The target was a NUDIX family hydrolase from Cuniculiplasma, or possibly one domain of it. Its binding site consisted mostly of loops, with some strand and helix, and mixed charged side chains with hydrophobic patches.

Target sequence: MVARNETAVSLLLSHGHLLLLKRRARPDDPWSGDMCFPGGFVKEGETPYKASLRELREETGIEEQFVYFQFEHKVFHPVRSSSINVHPFVYICEEMLTVNPDSEIERGGWYKLGSEVRAHDERMGDYIKWNGDIVWGLTFRIYDSLKNILYEMSINND

Starting binder, a 70-residue minibinder: QTNKEKLEDLIDIAFELAQAVSQKKLLAFLEDQAEESEGEYKEKLEEAVEKVKEDGISVASAIIEVLKKV

All structures and binding outcomes here were predictions, untested by experiment. Substitutions were made in the binder, and each design was compared with the reference, the best design so far, initially the starting sequence.

The first design, I13→A with K25→M, was far inferior by the score. In helix 1, I13 had rested against target P78, R80 and S81, a loop that alanine hardly reached. In helix 2, methionine preserved lysine's contact with target F41, so lost packing at 13 was the likelier cause.

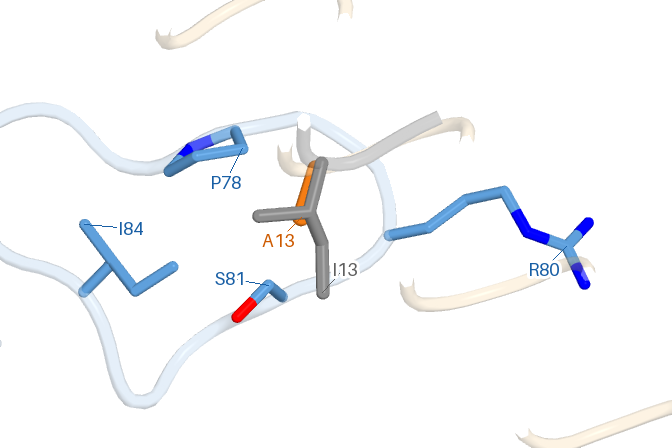
I13→A near target P78, R80 and S81, with the old side chain gray, the new one orange and target residues blue. The close-ups each come from a single predicted structure, whose polar contacts are dashed; the text goes by what most predictions agree on, which may be fewer bonds.

K24→E and K25→L, both in helix 2, were expected to reduce affinity. Position 24 lost only a glancing contact with target E104, and leucine still lay against target F41. The contacts did not explain the decline.

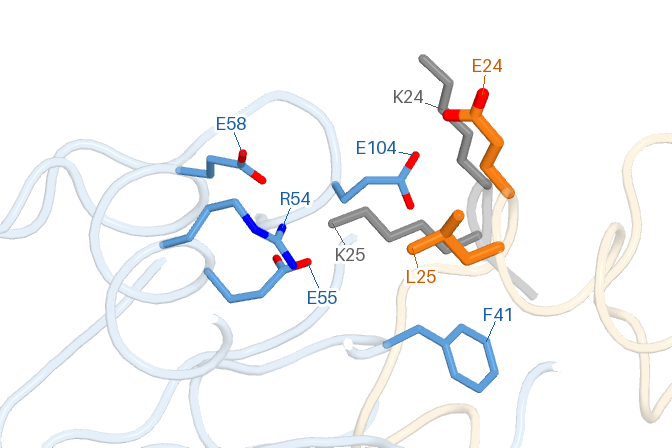
K25→L and K24→E with target F41, E55 and E104.

Combining A18→E, A20→L and E36→F left the score essentially level. L20 reached target V86 and L138, and F36 met target M1 and A3. However, a backbone hydrogen bond from position 20 to target G40 disappeared, and E18 approached the like charge of target D29. Gains and costs may have cancelled.

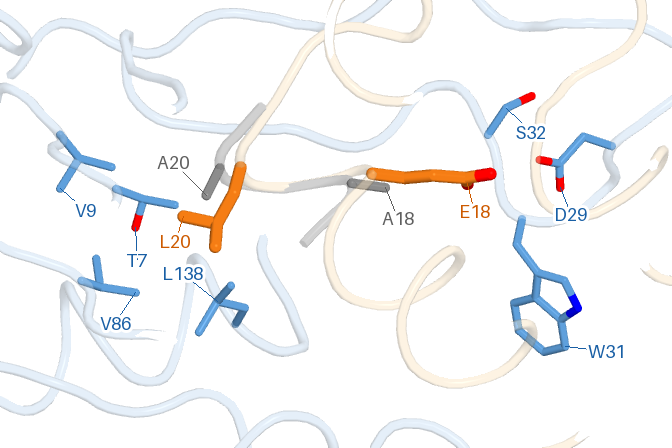
A20→L and A18→E with target D29, V86 and L138.

With L17→F and F29→L, the binder was much less likely to bind, by the model. The ring at 17 in helix 1 left target P78 and reached N5, T7 and F41, while the smaller residue at 29 in helix 2 lost target I84. Binder I13 also lost part of its packing, suggesting that the redistributed bulk disturbed the fit.

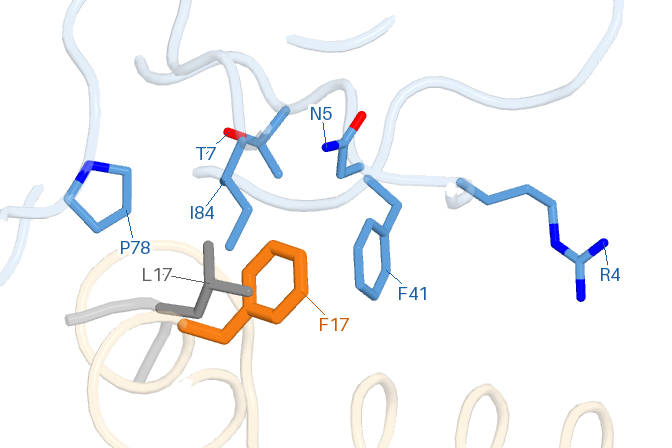
L17→F among target N5, T7, F41, P78 and I84.

The pair I13→Y and D32→V was predicted to destabilize the complex. Tyrosine abandoned target P78, R80 and S81 for I84 and the backbone of R4. Valine gave up a salt bridge from helix 2 to target R4, and binder E16 lost its own to target R141. Either substitution could have been responsible.

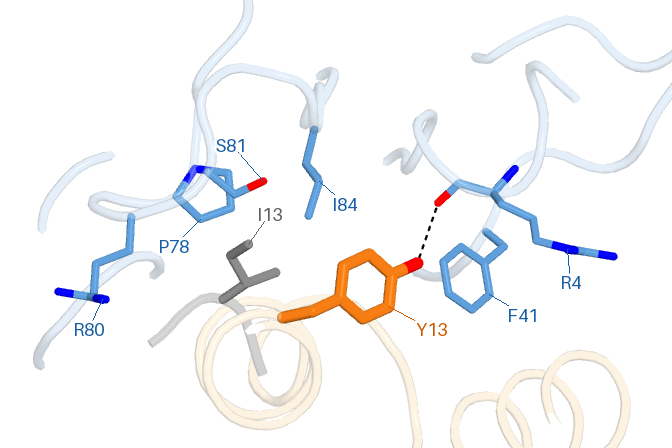
I13→Y with target R4, P78, R80 and I84.

L17→V with S58→N was expected to reduce affinity sharply, and no reliable bound structure emerged. Shorter, branched valine may have failed to reach target P78 and I84 as leucine had. The loop residue S58 had hydrogen-bonded to target D29, however, so its replacement could also have mattered.

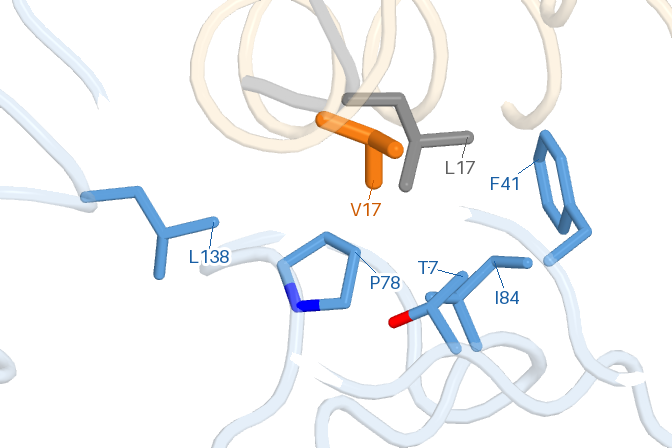
L17→V near target P78 and I84.

The design carrying K25→E and F29→W was superior by the score. Glutamate retained the packing on target F41, added G40 and hydrogen-bonded to the F41 backbone, despite the nearby negative charge of target E55. Tryptophan spread its larger ring between target F41 and R4. Either could have helped, and both were carried forward in the new reference.

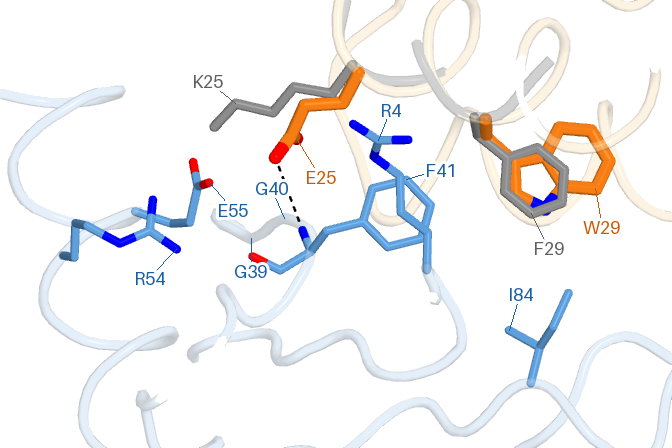
K25→E and F29→W with target R4, G40, F41 and E55.

I13→L, S22→M and D32→Q made binding less likely, by the model. Leucine traded target R80 for I84, and glutamine reduced the salt bridge with target R4 to a hydrogen bond. Methionine, in the loop after helix 1, extended beyond target E104 to E59, D102 and I105, but that added surface apparently did not compensate.

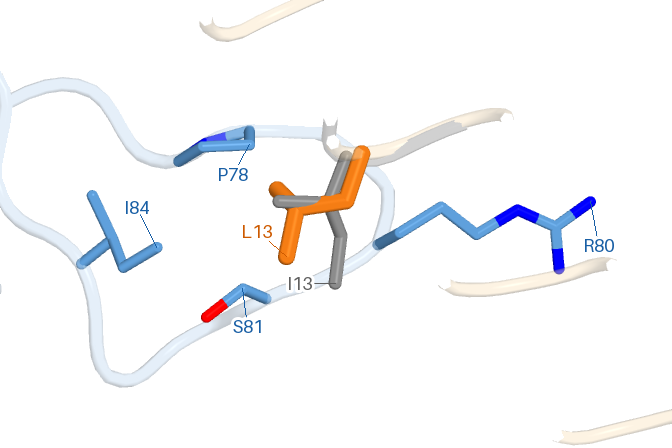
I13→L with target P78, R80, S81 and I84.

Together, E16→N, A28→G and I57→T proved inferior by the score. In helix 1, E16 had paired with target R141 and hydrogen-bonded to the backbone of target V79, and the shorter, neutral asparagine did neither. Glycine lost a backbone bond to target R4 and may have loosened helix 2. Position 57 was peripheral before and after.

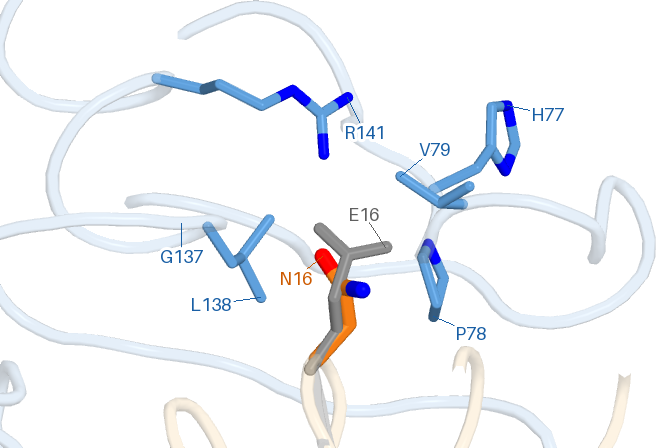
E16→N with target P78, V79 and R141.

K24→E and S58→D were expected to leave affinity about the same. They placed acids beside target E104 and D29, respectively, and position 58 lost its hydrogen bonds to D29. These edge positions seemed to tolerate like charges.

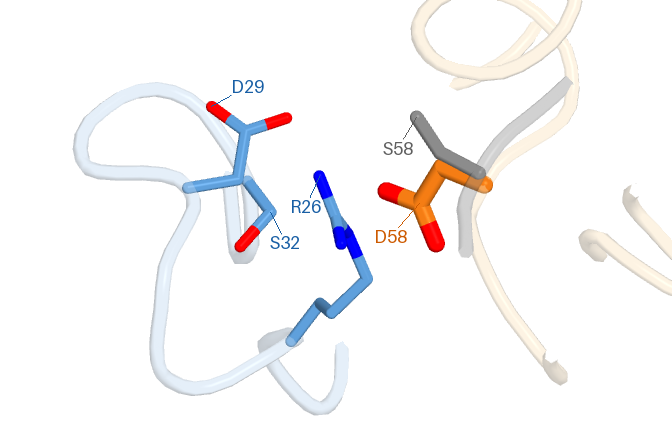
S58→D near target R26, D29 and S32.

A large destabilization was predicted for L17→S, E25→R and D32→S, which yielded no trustworthy model of the complex. The substitutions removed a hydrophobic side chain from target I84, the glutamate bonded to target F41, and the charge partner of target R4. Their separate costs could not be distinguished.

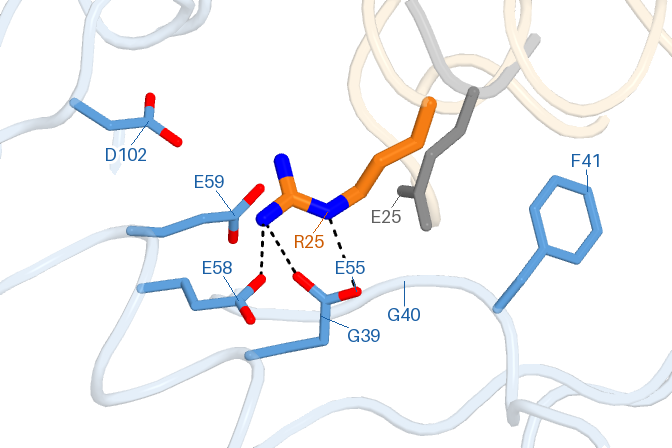
E25→R near target G40, F41 and E55.

With D9→R and G56→K, binding was about as likely as before, by the model. Arginine, early in helix 1, lay along target R80 and bonded to its backbone, where aspartate had made little contact. Lysine lost the loop glycine's backbone bond to target R26, perhaps offsetting that gain.

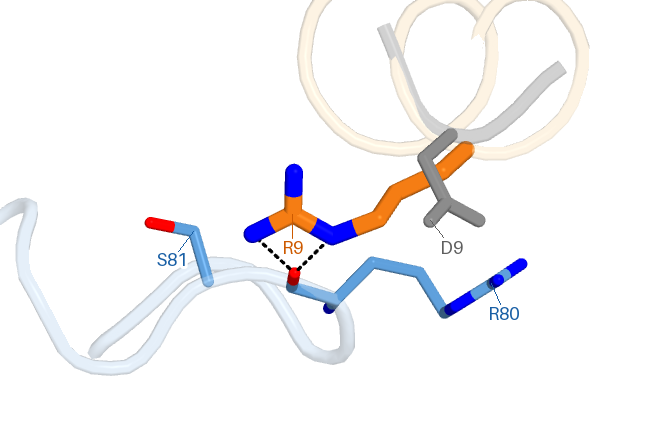
D9→R beside target R80 and S81.

E16→K, S22→N and K24→E were expected to lower affinity. Lysine touched target P78 and W136 but lost the bonds to R141 and V79, and binder D12 lost its salt bridge to target R80. Little changed around 22 and 24, which pointed to the charge reversal at 16.

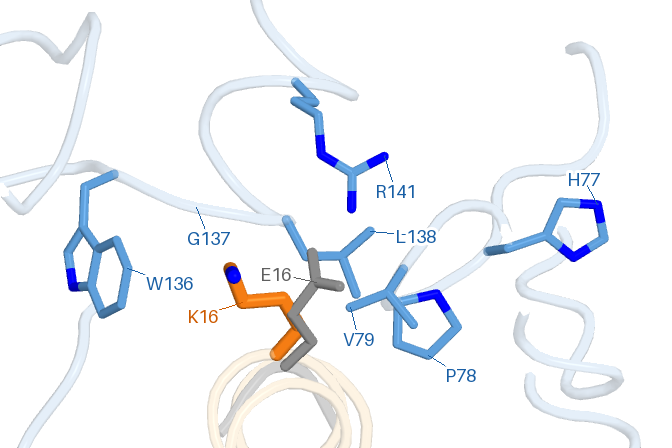
E16→K with target P78, V79, W136 and R141.

Q19→M with Q23→R scored on a par with the reference. Near the end of helix 1, glutamine had hydrogen-bonded to target D34, T139 and nearby backbone atoms. Methionine instead packed against target D34 and W136 through L138, possibly replacing polar bonds with a good steric fit. R23 in the binder approached the like charge of target R26 without a net penalty.

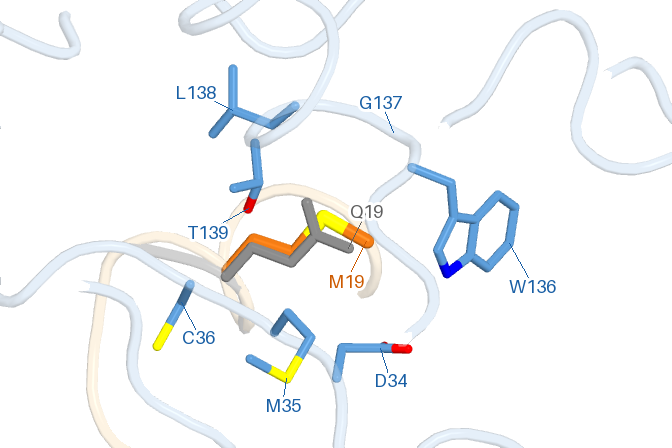
Q19→M with target D34, W136, L138 and T139.

The model rated D9→H, Q19→Y and A20→G far less likely to bind. Tyrosine left glutamine's hydrogen-bond network for target T7 and V86, and binder V21 lost its packing on target T7 and G40. Position 9 remained marginal, and G20 kept its backbone bond to target G40. The ring may have been too bulky, or glycine too flexible.

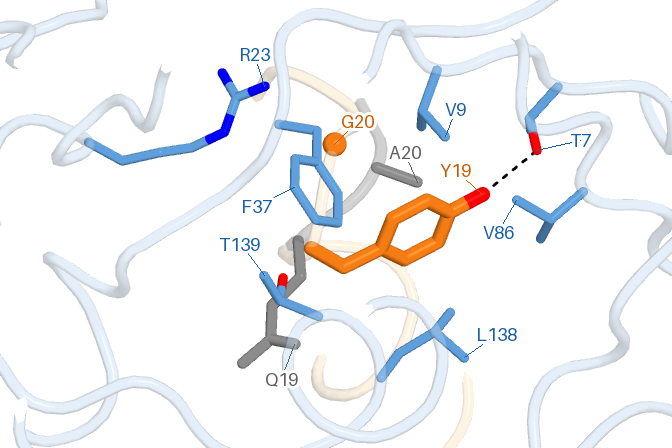
Q19→Y and A20→G with target T7, V86, L138 and T139.

A28→D and I57→Y were predicted to leave the complex about as stable. Aspartate kept the backbone bond to target R4 and added packing there. Isoleucine had only grazed target R26, P27 and D29, so little was lost when tyrosine made no lasting contact.

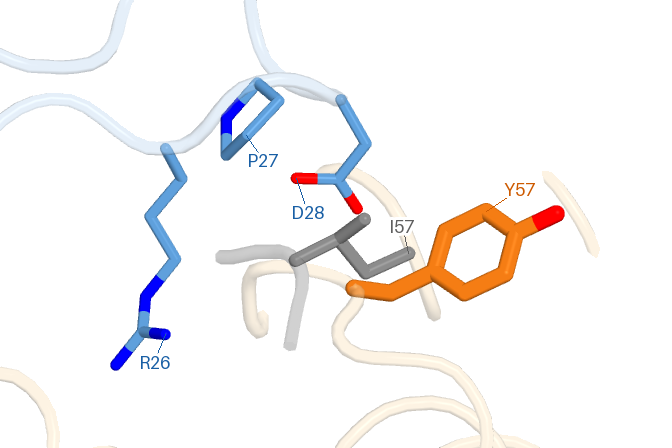
I57→Y near target R26, P27 and D28.

E16→R and V21→R were far inferior by the score, and the binder could not be placed with confidence. One arginine replaced the acid facing target R141. The other put a long, charged chain where a compact loop valine had fitted against target T7, G40 and F41. Repulsion and crowding were both plausible.

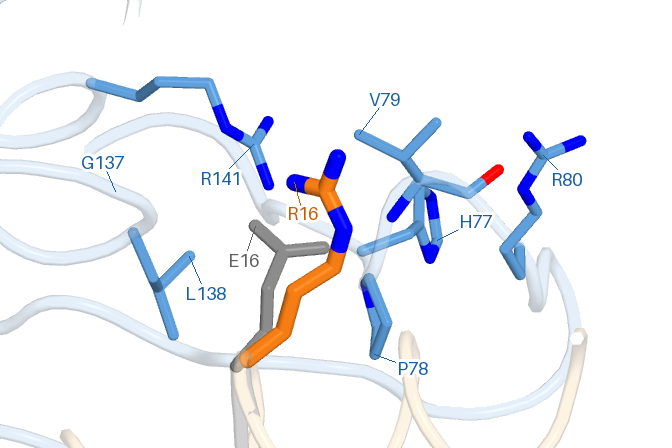
E16→R, laid onto the earlier design's pose, with target P78, V79 and R141.

K24→P, E36→L and S58→T were expected to enhance affinity. Proline, near the start of helix 2, packed against target E104, which lysine had only brushed. Leucine covered target M1 and A3, where glutamate had made no lasting contact. Threonine kept serine's hydrogen bonds to target D29 and added packing on D29 and S32. No single substitution could be credited, and all three entered the reference.

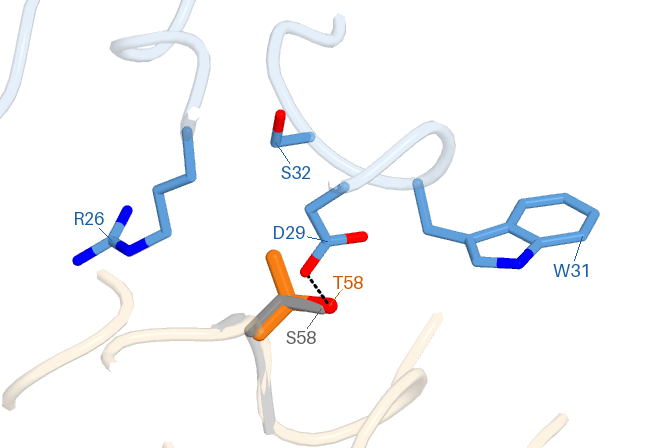
S58→T with target D29 and S32.

This design was the best overall and far superior to the start by the score, with a confidently predicted interface. It carried K24→P, K25→E, F29→W, E36→L and S58→T.

Final sequence: QTNKEKLEDLIDIAFELAQAVSQPELLAWLEDQAELSEGEYKEKLEEAVEKVKEDGITVASAIIEVLKKV

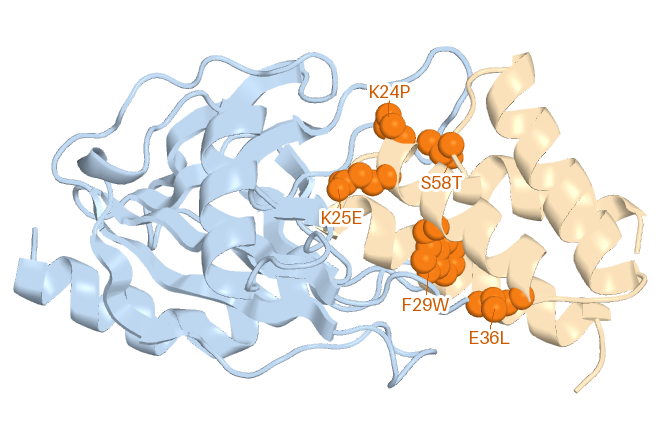
The final complex, with the target pale blue, the binder pale orange and side chains differing from the start as orange spheres.

Since substitutions always came in groups, the lessons for individual positions were inferences. In helix 1, the predictions favored isoleucine at 13 against the target's P78 loop, an acid at 16 facing target R141, and leucine at 17 on target I84. Position 19 accepted glutamine or methionine beside target D34, and the following loop fitted a compact valine at 21 against target G40 and F41.

In helix 2, they favored glutamate at 25 and tryptophan at 29 around target F41, with aspartate at 32 for target R4. Proline at 24, leucine at 36 and the loop threonine at 58 together added packing at the edges, while positions 9, 23, 56 and 57 appeared tolerant. The changes to avoid, by the model, were resizing the hydrophobic residues at 13 and 17, removing the acids at 16 and 32, and placing a bulky ring at 19 or a long charged chain at 21.